# Minibinder design against a DUF4254 domain-containing protein from Actinomycetes

Target sequence: MLLTHLDSETEPAGGEPGRVVSVARRLRAHHDEQWQAEDLSRDAADDDAVVAKVKRRIDGMNVERSRMFDELDAWLSGELVQNPDAAPHTETIGSVVDRICIAWVRADRLSRKPNAEAMAVAARRQLTELAAAYDQLVSEVLTGRRRVPDWRALKSYGAGDDRG

Starting binder: DEEDEAQEELQKKMREIAKNADKMSFEEIQEKFKKAFEEYLEKTGKEDDAYSKKNFNLLKYLSFGFLIFLLKRFDDDD

This is the structural model for those sequences.
């Protein structure tokens, strides 16, 4: 029996699992699209108009990327209870998930690229190292031995504070 | 100390679940994470800590093993 590729049908039911899956899917798709855009920019390096258009597209994608992992961090701020006395970490969990998605796309793309075996091996090793560090961070945060920054503390300071 | 040892054992179990994630159903993965975290809470005496109780439900969805399971599943659909 052939499984369908419909995202809404393959997601876990709504709620907590669906939110993590939704954010991870969108971040992976975003970084895959960004990889393609960077390739296009390099392939068309002789055409200034194309390069400029691709750069504006990439800039727009970077704004949307921040919103995607902020969505995960906003959800976690309501679900996660942190120990205020724990050792601080420098990044939010959403930021680290974003970093993992970048590394995953890089390893995946390089594994399929001709004459890129050494780069593909290095990319897979880098992903493995990030995965181990992420699991350590998550386990320490969830057990109260580490804390991550408030996601709003890392936002633009000009966003205002008057939501009465 | 004993809390450090419990943390290391939890992390080891999380890595073991991640290694075997593609051989298990989602429900089996959830149950193994639940048992690993329950063992941590019991060993450390933290069964009633506010952050331990609320965070219990998050561990199984935030671990890298769960993320690999989800991301690998998307690859299989491609």
């Amino acid at each position: 029996m052939l499984l369908t590729h419909l995202d809404s049908e393959t997601e876990p039911a709504g709620g907590e699992p669906g939110r993590v899956v939704s954010v991870a899917r969108r971040l992976r798709a975003h970084h895959d699209e960004q990889w393609q855009a960077e390739d296009l920019s390099r392939d068309a390096a002789d055409d200034d108009a194309v390069v400029a258009k691709v750069k504006r597209r990439i800039d727009g994608m970077n704004v949307e990327r921040s919103r995607m992992f902020d969505e995960l961090d906003a959800w976690l701020s309501g679900e996660l209870v942190q120990n205020p006395d724990a050792a601080p970490h420098t990044e939010t969990i959403g930021s680290v998930v974003d970093r993992i998605c970048i590394a995953w796309v890089r390893a995946d793309r390089l594994s399929r690229k001709p004459n890129a075996e050494a780069m593909a091996v290095a990319a897979r090793r880098q992903l493995t190292e990030l995965a181990a560090a992420y699991d350590q961070l998550v386990s320490e945060v969830l057990t109260g031995r580490r804390r991550v920054p408030d996601w709003r503390a890392l936002k633009s300071y000009g966003a205002g504070d008057d939501r009465g | 100390d004993e809390e450090d040892e419990a943390q290391e054992e939890l992390q080891k179990k999380m890595r073991e679940i991640a290694k075997n994630a593609d051989k298990m159903s989602f429900e089996e993965i959830q149950e193994k994470f639940k048992k690993a975290f329950e063992e941590y809470l019991e060993k450390t005496g933290k069964e009633d800590d506010a952050y331990s109780k609320k965070n219990f439900n998050l561990l199984k969805y935030l671990s890298f093993g769960f993320l690999i399971f989800l991301l690998k599943r998307f690859d299989d659909d491609d």

All structures and binding changes described here are computed predictions, not measurements.

Design 1. For this binder, F26K, L70I and F74P together are predicted to help binding greatly. Leu70, in the binder's fourth helix, had no stable contact. In a shifted pose, Ile70 packs against target Val21 and Arg25 and forms a backbone hydrogen bond with Arg28. Binder Pro74 only grazes those arginines, and position 26 stays off the interface. The new packing may contribute, but no single substitution can be credited. This design becomes the template, the best so far, on which further substitutions are made.

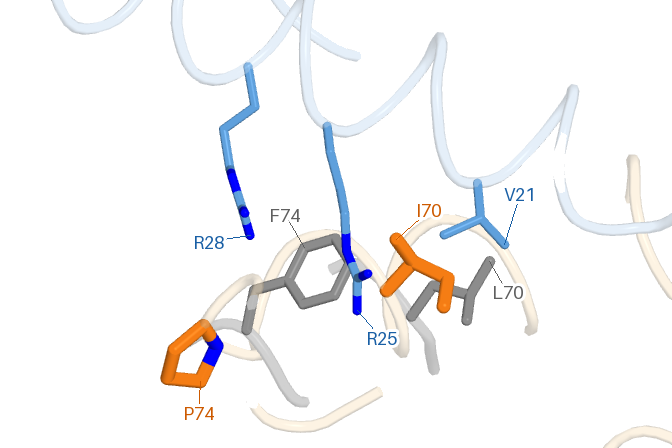
L70I and F74P beside target Val21, Arg25 and Arg28, with old side chains in gray, new ones in orange and target residues in blue. These views use one predicted model apiece and draw its polar contacts as dashes; some don't hold up in repeat predictions, and the text doesn't count them.

Design 2. In this model, Q7F appears to leave the binder much worse at binding the target. Gln7, in the binder's first helix, hydrogen bonds to target Ser139 and Thr143 and rests against Glu140 and Arg145. Phenylalanine touches all four but cannot make those bonds, which probably suits this polar patch poorly. The template is unchanged.

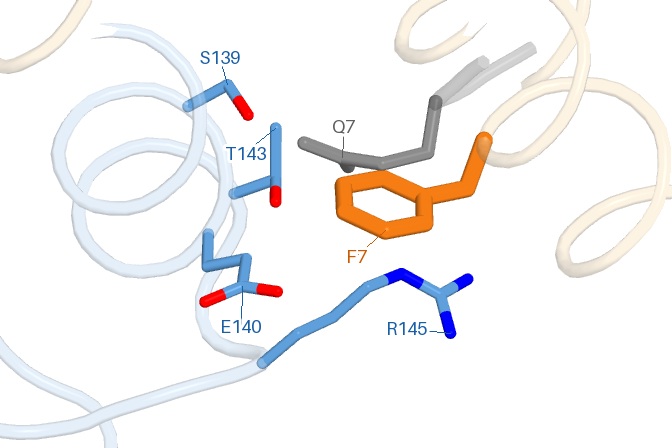
Q7F with target Ser139, Glu140, Thr143 and Arg145.

Design 3. The binder with F64S is predicted to underperform the template and is set aside. Phe64, in the fourth helix, packs against target Ile100, Leu127 and Ala131. Serine keeps the Ala131 contact and a backbone hydrogen bond to target Asp135, and adds a second bond to that aspartate. The extra bond apparently does not make up for the lost hydrophobic packing.

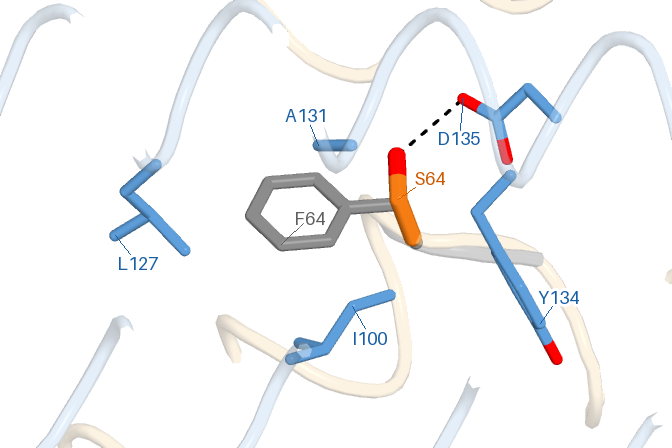
F64S with target Ile100, Leu127, Ala131, Tyr134 and Asp135.

Design 4. M14Y, Y51N and L62M together are expected to hinder binding severely. Binder Tyr14 keeps methionine's contacts with target Asp135 and Ser139. In the third helix, Asn51 only brushes target Val81, where tyrosine packed on both Val81 and Gly144. In the following loop, Met62 trades target Val20 for Ile93 and loses a backbone hydrogen bond to Tyr134. The pose also moves, so the cause cannot be isolated. None of the three is kept.

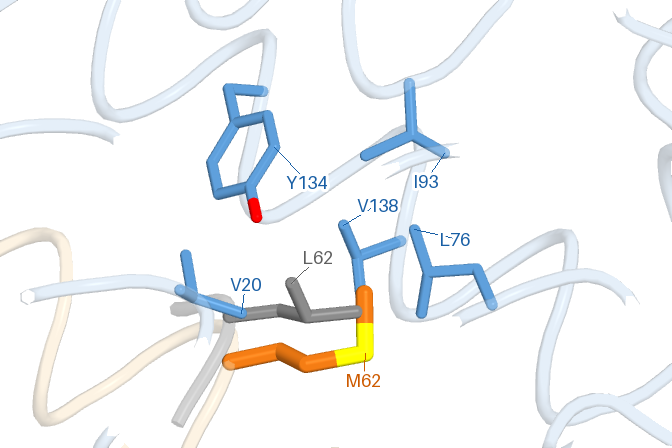
L62M with target Val20, Leu76, Ile93, Tyr134 and Val138.

Design 5. In this model, N55I appears to leave the binder far worse at binding, so the template stands. Asn55, in the third helix, hydrogen bonds to the backbone of target Val81 and Leu142. Isoleucine retains only packing on Leu142, and the pose shifts. Although both target side chains are hydrophobic, their backbone seems to need a polar partner.

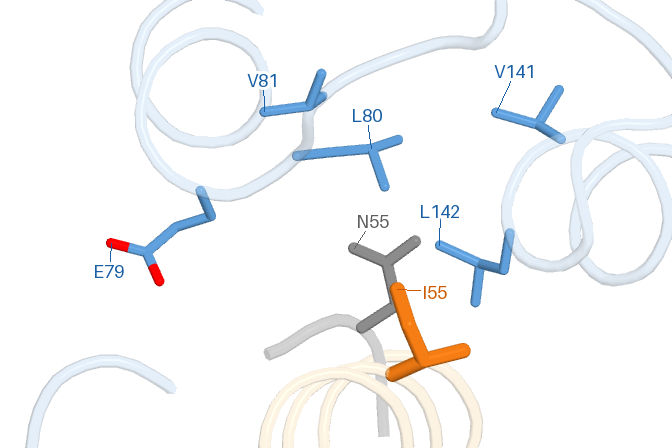
N55I with target Glu79, Leu80, Val81, Val141 and Leu142.

Design 6. The binder with E3L roughly matches the template in predicted binding. Glu3, near the binder's N-terminus, forms a salt bridge with target Arg145, whereas Leu3 makes a backbone hydrogen bond to it. This particular charge pair therefore looks dispensable. The template keeps Glu3.

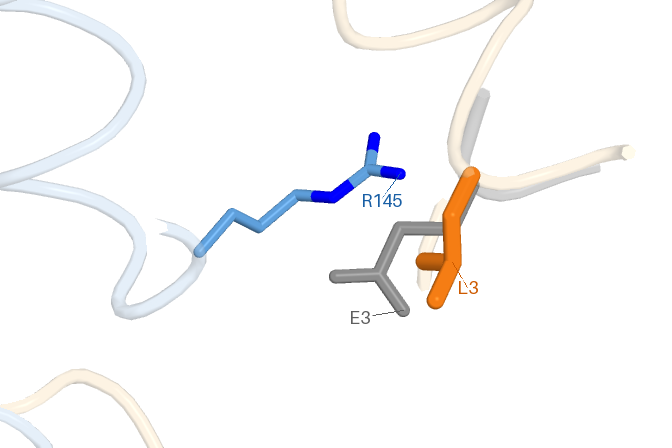
E3L with target Arg145.

Design 7. For this binder, S63N is predicted to hinder binding sharply and is dropped. Both side chains, in the loop before the fourth helix, make only glancing contact with target Tyr134 and Asp135, so the local contacts do not explain the result. Elsewhere, hydrogen bonds from binder Gln11 to target Ser139 and from binder Lys54 to target Gly78 disappear.

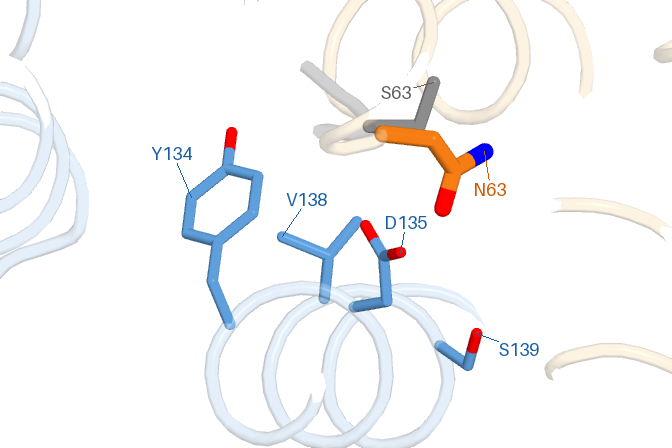
S63N with target Tyr134, Asp135, Val138 and Ser139.

Design 8. In this model, F64L, I70M and D75Q appear to leave the binder much worse at binding. The pose changes, and binder Leu64 holds none of phenylalanine's contacts. Met70 leaves target Val21, Arg25 and Arg28 and just reaches Leu127. Neutral Gln75 loses the salt bridges that binder Asp75 made with those two arginines. Any of these losses could matter, and the template stays.

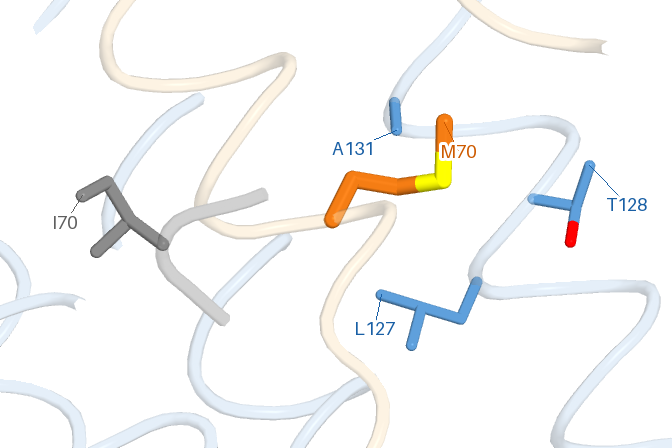
I70M with target Leu127, Thr128 and Ala131, with the old binder laid onto the new pose.

Design 9. The binder with Q7F, M14K and Y51I is predicted to fall far short of the template. Binder Phe7 again lacks glutamine's hydrogen bonds. Lys14 adds a salt bridge to target Asp135 and a hydrogen bond to Ser139, while Ile51 keeps target Val81 and exchanges Gly144 for Asn83. Q7F alone could account for the decline, so the other two cannot be judged. All three are discarded.

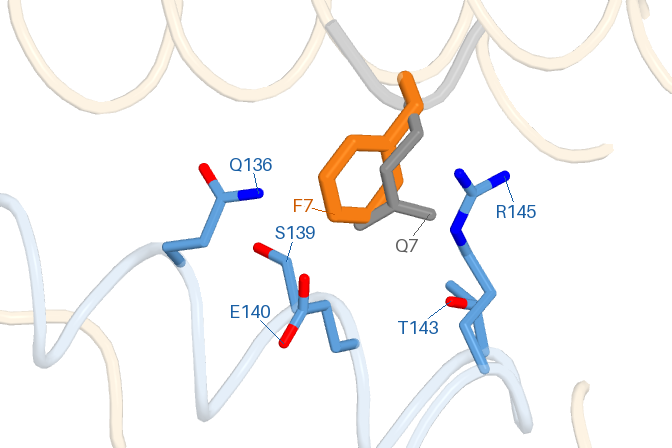
Q7F with target Gln136, Ser139, Glu140, Thr143 and Arg145.

Design 10. For this binder, K72Y is expected to hinder binding greatly. Lysine and tyrosine at this fourth-helix position both pack on target Trp104, and the contacts offer no clear reason for the difference. An aromatic partner for the tryptophan evidently brings no automatic benefit. Lys72 remains.

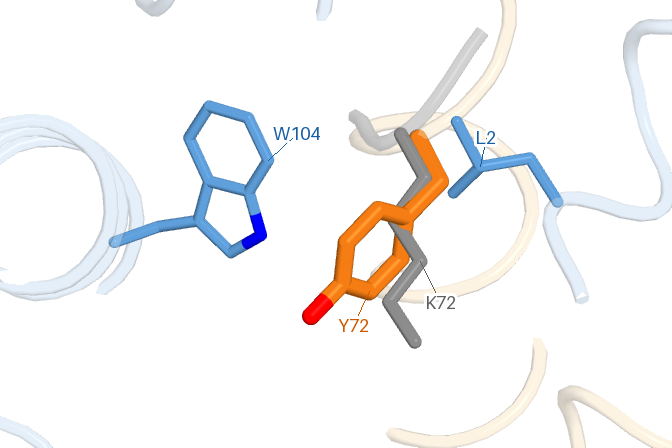
K72Y with target Leu2 and Trp104.

Design 11. In this model, Y51M appears to leave the binder better at binding the target. Tyr51 touched target Val81 and Gly144, while Met51 touches only the valine. Elsewhere, binder Met14 gains packing on target Val138 and binder Phe33 on Leu142, although the salt bridge from binder Glu3 is lost. The slimmer, flexible side chain may let the helices settle more closely on the target. This design becomes the template.

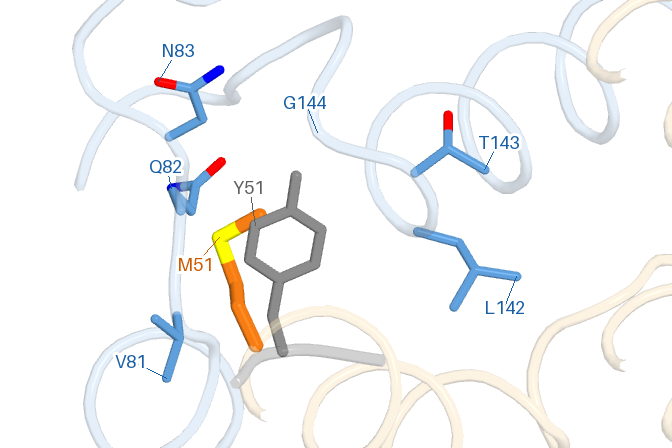
Y51M with target Val81, Gln82, Asn83, Leu142, Thr143 and Gly144.

Design 12. The binder with Q7F, T44S and F64S is predicted to underperform the new template, and none of them is carried forward. Binder Phe7 forfeits the hydrogen bonds to target Ser139 and Thr143. Ser64 bonds to target Asp135 but gives up Ile100, Trp104 and Leu127. Position 44, in the second helix, makes no lasting contact either way. The pose shifts, and the direction of the result agrees with designs 2 and 3.

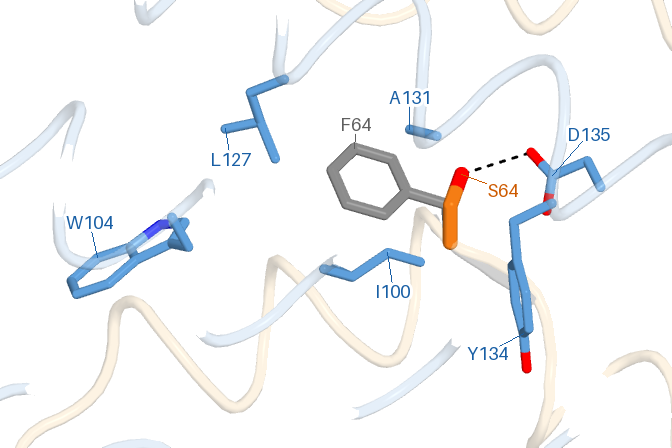
F64S with target Ile100, Trp104, Leu127, Ala131, Tyr134 and Asp135.

Design 13. For this binder, F66Y is predicted to hinder binding substantially, leaving the template as it is. Phe66, in the fourth helix, skims target Val21, and tyrosine packs against it more fully. The added hydroxyl may be unwelcome beside a nonpolar residue, and the Val138 and Leu142 contacts gained in design 11 vanish. Neither explanation is certain.

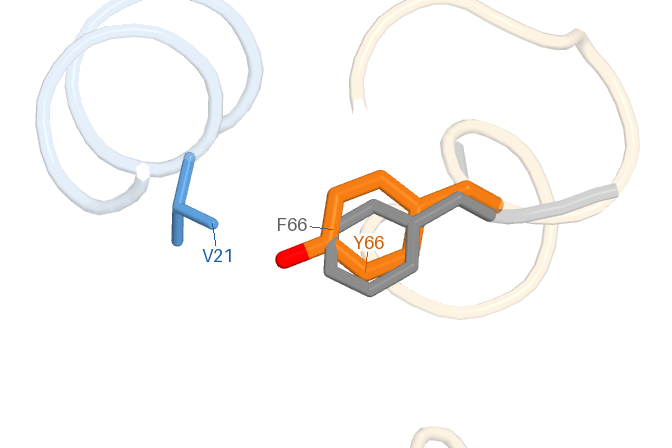
F66Y with target Val21.

Design 14. In this model, N57E, Y61I and I70V appear to leave the binder far worse at binding. Binder Asn57 grazed target Glu16, whereas Glu57 makes no stable contact, possibly because like charges repel. Ile61 preserves tyrosine's packing on target Pro17 and Val20. The shorter Val70 keeps target Val21 but loses Ala24 and Arg25. The pose shifts as well, and the effects cannot be separated. The template is retained.

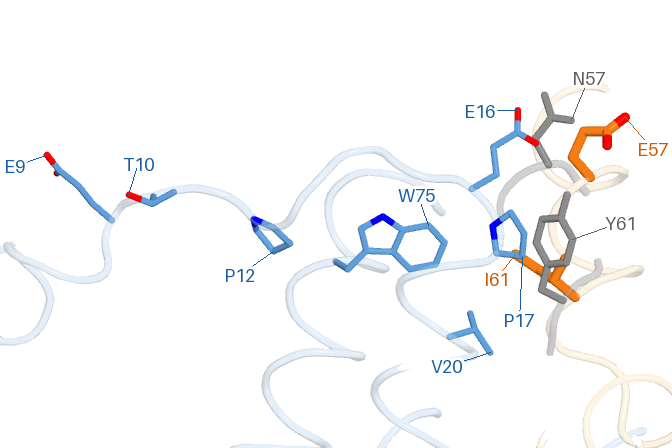
Y61I and N57E with target residues including Glu16, Pro17, Val20 and Trp75.

Design 15. The binder with R15Y is predicted to underperform the template and is not adopted. Arg15, in the first helix, lightly touches target Ala132, and tyrosine has no persistent contact. So small a local change explains little, though binder Leu59 also loses target Val141 and binder Ile70 loses Ala24.

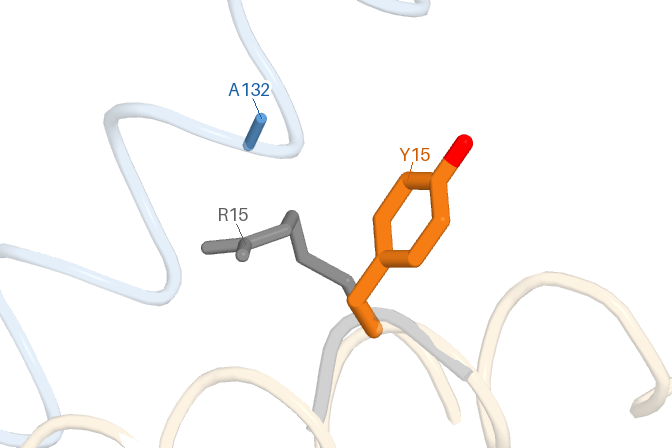
R15Y with target Ala132.

The best overall is design 11, which carries F26K, Y51M, L70I and F74P. Its interface is confidently modelled, and it is predicted to bind far better than the starting binder.

Final binder: DEEDEAQEELQKKMREIAKNADKMSKEEIQEKFKKAFEEYLEKTGKEDDAMSKKNFNLLKYLSFGFLIFILKRPDDDD

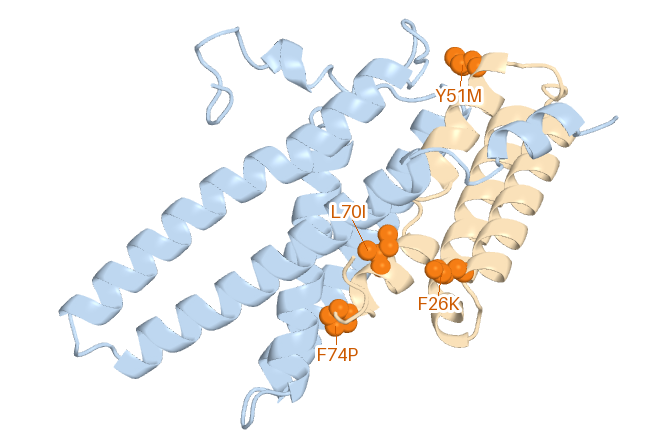
The final complex, with the target in pale blue, the binder in pale orange and side chains that differ from the start as orange spheres.

The predictions favor a broad hydrophobic interface with a few well-placed polar side chains. A large nonpolar residue such as binder Phe64 suits the target patch of Ile100, Trp104, Leu127 and Ala131. Binder Ile70 covers target Val21, Ala24 and Arg25, although it was never tested alone. At binder position 51, methionine is preferred to tyrosine against target Val81. Binder Phe33, Phe37, Phe56 and Leu59 surround target Leu142, and binder Leu58 and Leu62 cover target Trp75, Leu76 and Leu80, though their individual contributions are unknown.

The favored polar residues are binder Gln7, which bonds to target Ser139 and Thr143, and binder Asn55, which bonds to the target backbone at Val81. The charge on binder Glu3 appears optional. The predictions argue against hydrophobic replacements at binder positions 7 and 55 and against serine at 64. For less clear reasons, they also disfavor asparagine at 63 and tyrosine at 15, 66 or 72.